Engineer: We're looking at an HMA domain-containing protein from Bifidobacteriaceae, possibly just one domain of it. Target sequence: MNTATLKLDTLTCPSCMLKIEAAARNVPGVDQDTVHVSFANSKVTFRFDEDLTDAQTVAHAIEKVGYPVLSTRTAAQR
The binder is an antibody Fv, with HC for the heavy variable domain and LC for the light. Starting sequences: VH: EVQLLESGGGLVRPGGSLRLSCAASEFILSVYRMVWVRQAPGKGLEWVSAILQSSGYTYYADSVKSRFTISRDNSKNTLYLQMNSLRAEDTAVYYCARDDYKRGQPFGLWGRGTLVTVSS VL: QSVLTQPPSVSAAPGQKVAVSCSGSSSNIGLLVVSWYQQLPGTAPKLLIYDNKRASSGIPDRFSGSKSGTSATLGITGLQTGDEADYYCGTFDLSLNADVFGGGTRLTVL

Predicted complex (target, then binder):
Amino acid sequence: MNTATLKLDTLTCPSCMLKIEAAARNVPGVDQDTVHVSFANSKVTFRFDEDLTDAQTVAHAIEKVGYPVLSTRTAAQR
Amino acid sequence: EVQLLESGGGLVRPGGSLRLSCAASEFILSVYRMVWVRQAPGKGLEWVSAILQSSGYTYYADSVKSRFTISRDNSKNTLYLQMNSLRAEDTAVYYCARDDYKRGQPFGLWGRGTLVTVSS
Amino acid sequence: QSVLTQPPSVSAAPGQKVAVSCSGSSSNIGLLVVSWYQQLPGTAPKLLIYDNKRASSGIPDRFSGSKSGTSATLGITGLQTGDEADYYCGTFDLSLNADVFGGGTRLTVL
């Protein structure tokens, strides 16, 4: 599995975190227990199976629920 | 004033095509998720299509997939819906709407709508 | 049939109160927030409620929203004849990967 970090536009509400988490967890190949939203840093981190999905697919899912993704970064699991 | 204005509706025969336009005033269209929502006469609201804010990624309701294409022209600040292979069930008022979840305004701005009639 | 279920109509007298229900599932209302829209006759829809809060200060505080489990409720108190409209709930559905609306509820003020 790989790890992804998504930088979001500034988060301003508590319900934002729940929607972002739900959208990311819904993508097949995302390790649901690893999805973490940092409100203070406006970042989302998660692990995913690179055979099933990628960071851009998760970024699209988050944008569909209304939260712009400004950048993506991936790293291999060590 | 901040507004959306649809145009391009009309009467068309089954199998025909139309392109709807949605002109945005006093805001930058490409920084928002933009949607088309339709309403058949006497019926409820049905989401049709969306284009994502940054990436310009597009997605569609199953009922219109492969027949309709949403797009935008950022230089004209205008959203489009190209409708091909039109059917009688596509008859509706078509609204464009702006989505701003960041400010708690999901579909917070609507146009007045444009009527599309598909009839023999 | 709508993904979100609303009663087709509700009615009450001026000054009274009414509740409009919206029933969904764990793939929409159960995980995500709900919006409410008012559509006056012959007009475009207007956002009233997002996340159980009035969408703007221009919306009278007699409009309210609540959510429990997979259901949401729009409350309207102090009914006026100008409140006669169709009311729609809306949210995103994660299974369908689409925005969804209820079938609409027509409010009559008798």
């Amino acid at each position: 599995m790989n790890t992804a970090t998504l930088k979001l536009d500034t988060l301003t509400c508590p319900s934002c975190m729940l929607k972002i988490e739900a959208a990311a967890r819904n993508v097949p190949g995302v390790d649901q227990d690893t999805v973490h939203v940092s409100f203070a840093n406006s970042k989302v981190t998660f692990r995913f199976d690179e055979d099933l999905t990628d960071a851009q697919t998760v970024a699209h899912a988050i944008e569909k629920v209304g939260y712009p993704v400004l950048s993506t970064r991936t790293a291999a699991q060590r | 004033e901040v507004q959306l204005l649809e145009s391009g509706g009309g009467l068309v025969r089954p199998g025909g095509s139309l392109r709807l336009s949605c002109a945005a005033s006093e805001f930058i269209l490409s920084v928002y998720r933009m949607v088309w929502v339709r309403q058949a006469p006497g019926k409820g609201l049905e989401w049709v299509s969306a284009i994502l804010q940054s990436s310009g990624y597009t997605y569609y309701a199953d009922s219109v997939k492969s027949r309709f294409t949403i797009s935008r022209d950022n230089s004209k600040n205008t959203l489009y819906l190209q409708m091909n292979s039109l059917r009688a069930e596509d008859t509706a008022v078509y609204y464009c709407a702006r989505d701003d979840y960041k400010r708690g305004q999901p579909f917070g701005l609507w146009g007045r709508g444009t009527l599309v009639t598909v009839s023999s | 049939q709508s993904v979100l279920t609303q009663p087709p109509s509700v009615s009450a007298a001026p000054g009274q109160k009414v509740a409009v229900s919206c029933s969904g599932s764990s793939s929409n209302i159960g995980l995500l927030v709900v919006s409410w829209y008012q559509q006056l006759p012959g007009t475009a829809p207007k956002l009233l409620i997002y996340d159980n809060k009035r969408a703007s200060s221009g919306i009278p505080d007699r409009f309210s929203g609540s959510k429990s489990g997979t259901s949401a409720t729009l409350g309207i108190t102090g009914l006026q004849t100008g409140d006669e409209a169709d009311y729609y709930c809306g949210t995103f559905d994660l299974s369908l990967n689409a925005d969804v609306f209820g079938g609409g509820t027509r409010l009559t003020v008798l």
Where does it sit?

Analyst: On a surface built from target helix residues such as Lys19, Asn26, His60, Glu63 and Lys64, plus loop residues such as Asp9, Gly66, Tyr67 and Pro68. HC lies over the His60 to Pro68 stretch and reaches Asp9, while LC covers Lys19, Ala22 and Asn26. Residues are counted sequentially along each chain, not by an antibody scheme. Everything said here about binding, structures and outcomes alike, comes from computational prediction, not measurement.

Engineer: The first mutant pairs HC Y57V, in CDR-H2, with LC Y50W, in the light-chain framework. Is the effect on affinity positive, negative, or null?

Analyst: Negative, by prediction, so the incumbent stays. HC Tyr57 lies against target His60 and Lys64, and LC Tyr50 only grazes Ser15, Lys19 and Tyr67. The model can't place either replacement reliably. Valine's lack of an aromatic ring may matter, but the two edits can't be separated.

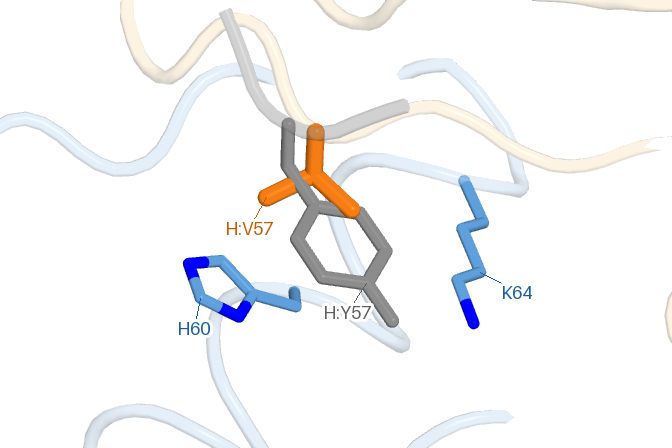
Close-up of HC Y57V, with the old side chain in gray, the new one in orange and target His60 and Lys64 in blue. Only one of the repeated predictions is pictured each time, with dashes for its possible hydrogen bonds; the text goes by what most predictions agree on, which may be fewer bonds.

Engineer: Now HC Y57A alone, at the same CDR-H2 position. Should I expect it to boost binding?

Analyst: No, expect a decline, and a large one in the predictions. The incumbent is unchanged. Tyr57 covers target His60 and Lys64, and Ala57 has no dependable modelled placement there. Alanine has almost no side chain, so the likely cause is lost contact surface.

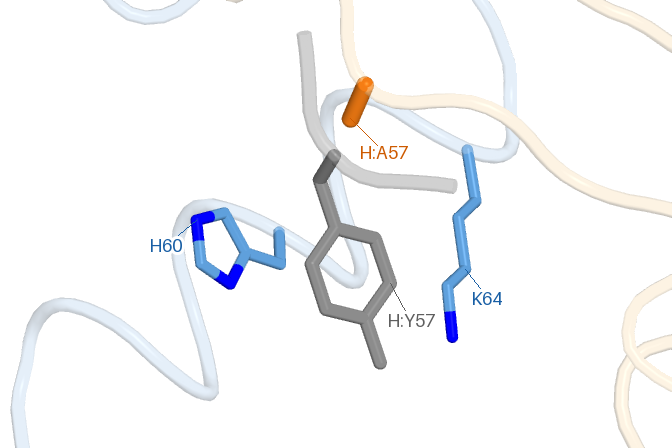
Close-up of HC Y57A beside target His60 and Lys64.

Engineer: Next is HC L52R, also in CDR-H2. Characterise the binding outcome.

Analyst: Impaired binding, as predicted, and the incumbent stands. Leu52 nestles against target His60, Glu63 and Lys64. The model gives no trustworthy position for Arg52, so any new contacts are unknown. A plausible reason is that a charged side chain replaces a nonpolar one where nonpolar packing was doing the work.

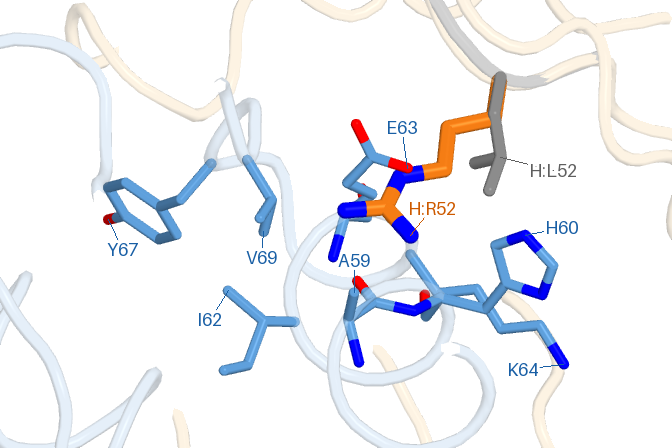
Close-up of HC L52R, laid onto the earlier design's pose, with target residues including His60, Glu63 and Lys64.

Engineer: This mutant combines HC Y57F with LC L94V, the latter in CDR-L3. Is it expected to be affinity-enhancing or affinity-reducing?

Analyst: Expected to be reducing, so neither edit is carried forward. HC Tyr57 touches target His60 and Lys64. LC Leu94 fills in against Ala22, Ala23 and Asn26, and its backbone hydrogen-bonds to Asn26. Neither new residue is placed with confidence. Valine is smaller than leucine and may fill that patch less well, but the pairing leaves the blame open.

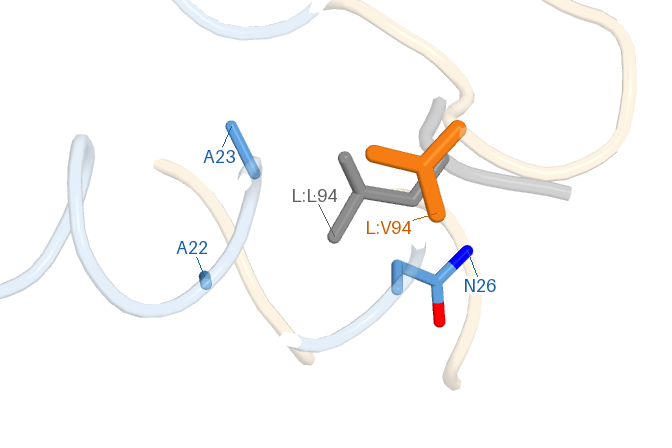
Close-up of LC L94V beside target Ala22, Ala23 and Asn26.

Engineer: HC Q53K and HC Y57F together, both in CDR-H2. Would they likely compromise the hold of the binder on the target?

Analyst: Yes, likely compromising it, according to the predictions. The incumbent remains. Gln53 rests on target Pro68, and Tyr57 on His60 and Lys64; the model is unsure where both replacements go. Lysine brings a positive charge that a proline can't reward, which may be part of the problem. Again, the share owed to each edit is unknown.

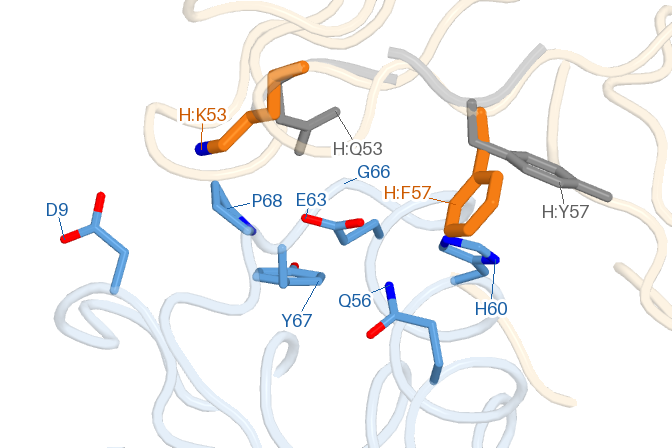
Close-up of HC Y57F and HC Q53K, laid onto the earlier design's pose, with target residues including His60, Lys64 and Pro68.

Engineer: HC Y101W, in CDR-H3, comes with LC L94I, in CDR-L3. Is this variant predicted to be the better binder here?

Analyst: No, predicted far worse, and the incumbent holds. HC Tyr101 sits on target Val65 and Gly66, while LC Leu94 has its packing on Ala22, Ala23 and Asn26 and its backbone bond to Asn26. Neither replacement has a reliable modelled position. Tryptophan's extra bulk may fit poorly, though the isoleucine could be equally responsible.

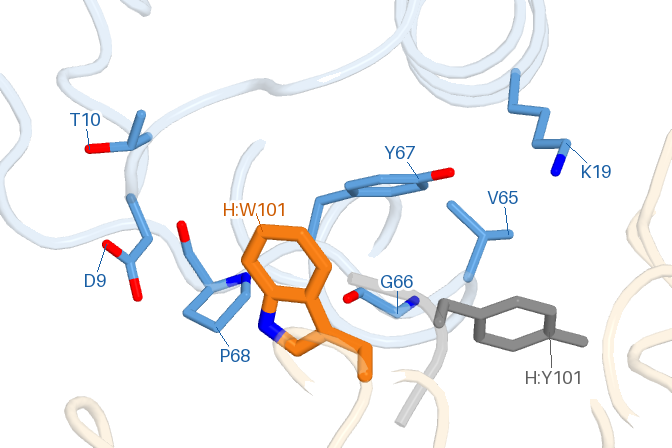
Close-up of HC Y101W, with target residues including Val65, Gly66 and Tyr67.

Engineer: Back to CDR-H2 for HC L52A on its own. Is the effect on affinity positive, negative, or null?

Analyst: Negative, and strongly so in the predictions. The incumbent keeps Leu52, which packs against target His60, Glu63 and Lys64. Ala52 can't be placed with confidence. Alanine is nonpolar too, so the probable loss here is size.

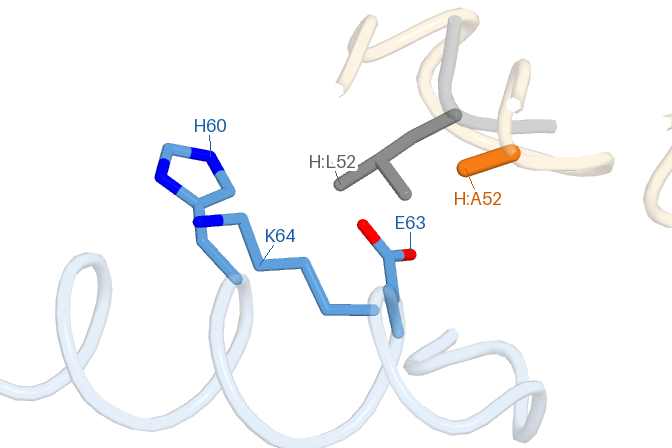
Close-up of HC L52A beside target His60, Glu63 and Lys64.

Engineer: HC Y57F returns, this time with HC G108P in CDR-H3. Should I expect the pair to boost binding?

Analyst: Yes, a boost is likely, and both edits join the incumbent. Phe57 keeps its contact with target His60 but gives up Lys64. Residue 108 has no lasting contact with the target before or after. Elsewhere, HC Arg33 now packs on Lys64 and bonds to its backbone, and the Gln53 side chain bonds to the backbone of Glu63. In exchange, Tyr101 leaves Val65 and Gly66, and Lys102 no longer packs on Asp9. The new polar contacts may outweigh those losses, but nothing shows which edit deserves the credit.

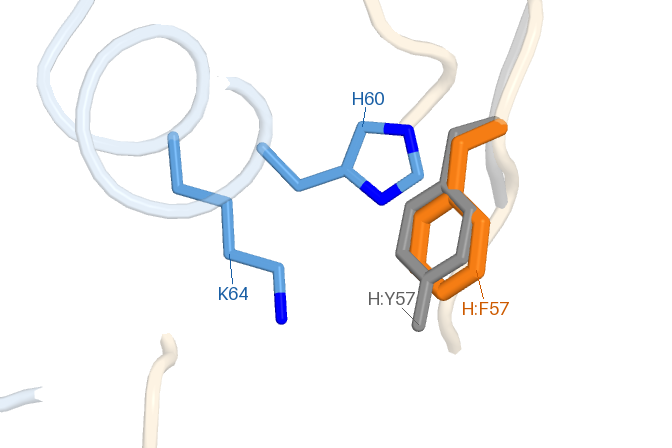
Close-up of HC Y57F beside target His60 and Lys64.

Engineer: On that new incumbent, LC L94P in CDR-L3. Characterise the binding outcome.

Analyst: Impaired binding, with a large predicted drop, so Leu94 stays. It packs on target Ala22 and Asn26 and hydrogen-bonds to Asn26 through its backbone. Pro94 has no reliable placement. Proline makes the backbone more rigid, which may disturb a residue that relies on its backbone for contact.

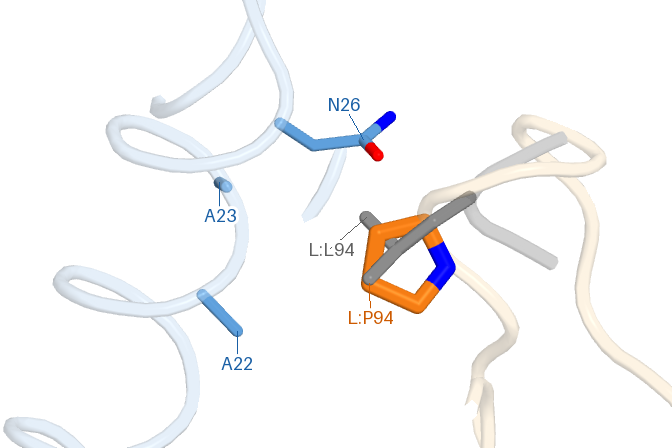
Close-up of LC L94P beside target Ala22, Ala23 and Asn26.

Engineer: HC S55D, in CDR-H2. Is it expected to be affinity-enhancing or affinity-reducing?

Analyst: Expected to be enhancing, so Asp55 is carried forward. Ser55 hydrogen-bonds to target Glu63. Asp55 instead bonds to Gln56 and His60 and packs on His60. There are costs: its negative charge lies close to that of Glu63, and Gln53 loses its bond to the Glu63 backbone. The likely reason for the gain is that an acidic side chain suits polar Gln56 and His60.

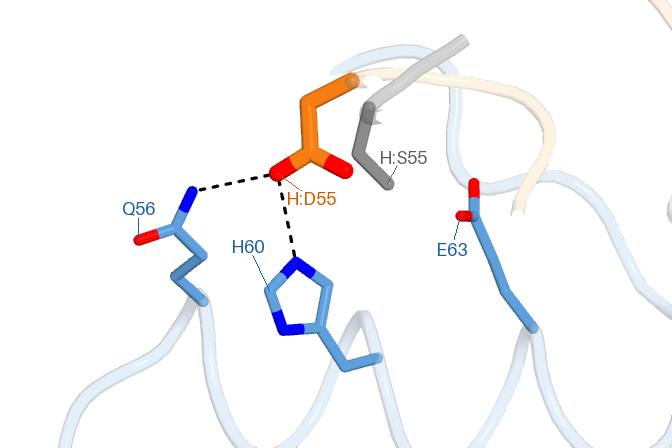
Close-up of HC S55D beside target Gln56, His60 and Glu63.

Engineer: Then HC D55E, at the same position with the same charge. Would it likely compromise the hold of the binder on the target?

Analyst: Yes, likely compromising it, so the incumbent keeps Asp55. Glu55 makes no lasting contact in the model, losing target Gln56 and His60. Leu52 also leaves His60, Gln53 stops packing on Glu63, and LC Tyr50 loses its bond to Lys19. Arg33 packing on Gly66 and a bond from Gln53 to the Gly66 backbone don't seem to compensate. As charge is unchanged, glutamate's extra length is the likelier culprit.

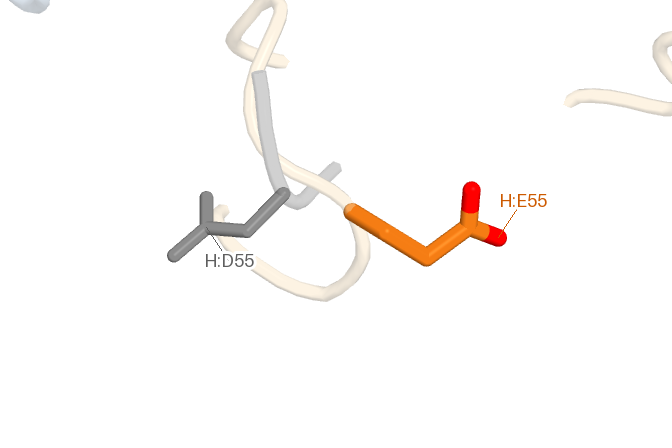
Close-up of HC D55E, with the old binder laid onto the new pose and no target residue close enough to be drawn.

Engineer: HC Y101T, in CDR-H3. Is this variant predicted to be the better binder here?

Analyst: Yes, predicted better, and Thr101 enters the incumbent. Tyr101 bonds to target Asp9 and packs on Asp9, Tyr67 and Pro68. Thr101 keeps only Tyr67 from that set and adds Gly66. Meanwhile HC Lys102 gains a salt bridge with Asp9 and packs on Pro68. The smaller threonine may leave Asp9 free for the lysine, whose opposite charge suits it.

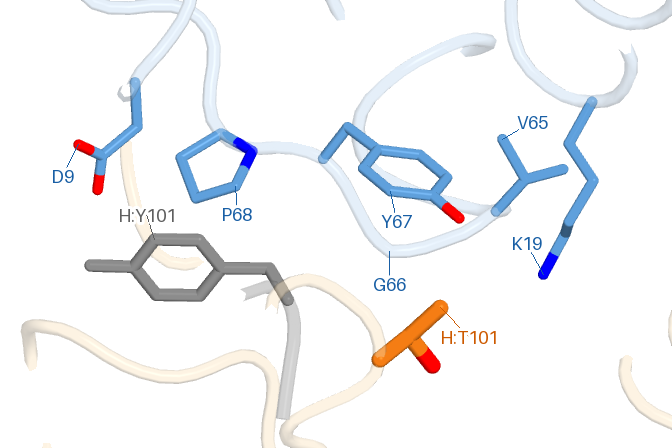
Close-up of HC Y101T, with target residues including Asp9, Gly66, Tyr67 and Pro68.

Engineer: This mutant puts tyrosine at two positions, HC F57Y and HC T101Y. Is the effect on affinity positive, negative, or null?

Analyst: Negative, by prediction, and the incumbent stays. Tyr57 contacts target His60 just as Phe57 does. Tyr101 regains Asp9 and Pro68 but drops Gly66 and Tyr67, and Lys102 loses its packing on Pro68. Since Y101T alone is predicted to help on this background, T101Y probably contributes to the decline. What F57Y adds is unresolved.

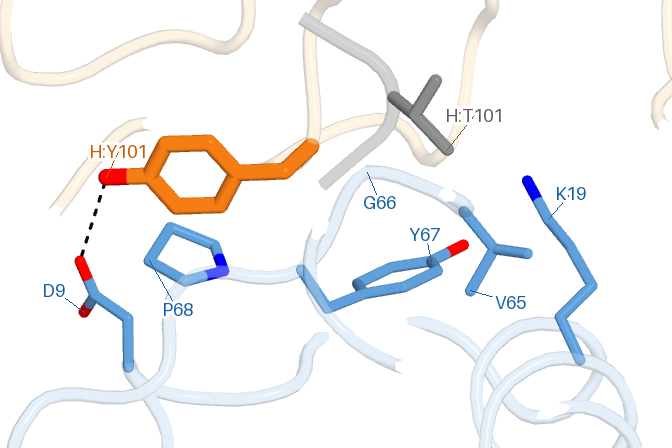
Close-up of HC T101Y, with target residues including Asp9, Gly66, Tyr67 and Pro68.

Engineer: HC T101Y again, now with HC I28T in CDR-H1. Should I expect a boost in binding?

Analyst: No, expect a decline; the incumbent is retained. Residue 28 has no lasting target contact in either form. Tyr101 recovers target Asp9 and Pro68 and keeps Tyr67, but Lys102 loses both its salt bridge with Asp9 and its packing on Pro68. Gln53 gains a bond to the Gly66 backbone. The bulky tyrosine probably displaces the lysine, while the effect of I28T can't be isolated.

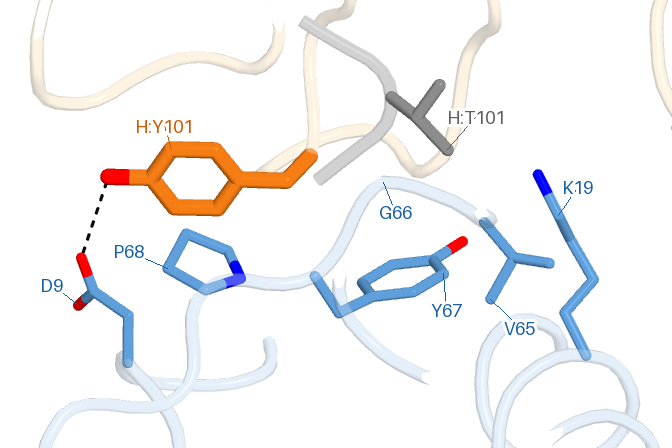
Close-up of HC T101Y from the mutant that also carries I28T, with target residues including Asp9, Tyr67 and Pro68.

Engineer: HC Q105G, in CDR-H3. Characterise the binding outcome.

Analyst: Unchanged binding, or close to it, in the predictions, so the incumbent keeps Gln105. Neither residue touches the target in any lasting way. The model does show Lys102 losing its backbone bond to target Thr12 and its packing on Pro68, so the contacts don't explain why the outcome holds level.

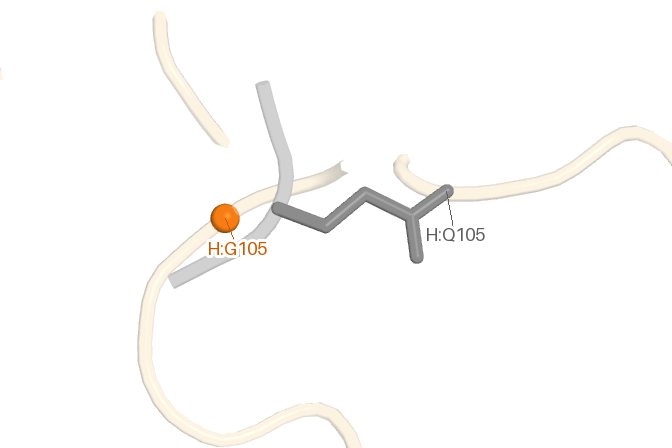
Close-up of HC Q105G, with no target residue close enough to be drawn.

Engineer: Which design ends up best, and how does it compare with the start?

Analyst: The incumbent carrying HC S55D, Y57F, Y101T and G108P, with LC unchanged. It is predicted to be far better than the start. Final sequences: VH: EVQLLESGGGLVRPGGSLRLSCAASEFILSVYRMVWVRQAPGKGLEWVSAILQSDGFTYYADSVKSRFTISRDNSKNTLYLQMNSLRAEDTAVYYCARDDTKRGQPFPLWGRGTLVTVSS VL: QSVLTQPPSVSAAPGQKVAVSCSGSSSNIGLLVVSWYQQLPGTAPKLLIYDNKRASSGIPDRFSGSKSGTSATLGITGLQTGDEADYYCGTFDLSLNADVFGGGTRLTVL

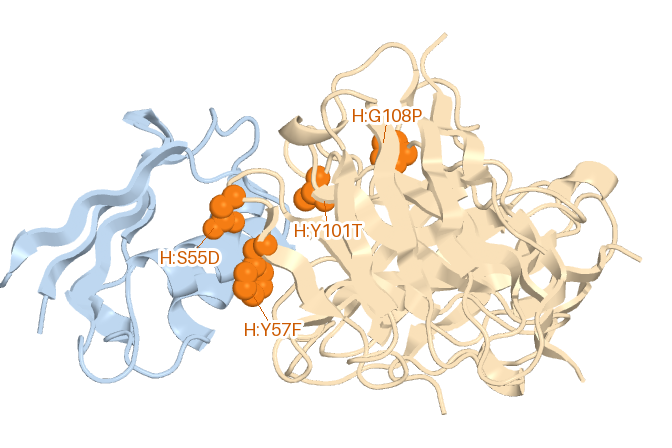
The whole final complex, with the target in pale blue, the binder in pale orange and the side chains that differ from the start as orange spheres.

Engineer: So what does this target want from a binder?

Analyst: The predictions favor a nonpolar side chain of leucine's size at HC 52, against His60, Glu63 and Lys64; alanine and arginine both fall short. At HC 57 they favor an aromatic ring over His60. Alanine is clearly poor there, while valine, and the choice between tyrosine and phenylalanine, were only tried alongside other edits.

At HC 55, a short acidic side chain suits Gln56 and His60: aspartate is favored over both serine and the longer glutamate. At HC 101, small threonine is favored over tyrosine, apparently because it lets Lys102 pair with Asp9. Tryptophan also fared badly, though in company. Lys102 itself was never varied, so its value is inferred from contacts.

On LC, leucine at 94 looks worth keeping against Ala22 and Asn26. Proline is clearly disfavored; valine and isoleucine look poor, but only in combinations. HC 105 seems tolerant, and proline at HC 108 remains unproven on its own.

So avoid shrinking the residues that pack on the helix, adding bulk at HC 101, or lengthening the acid at HC 55.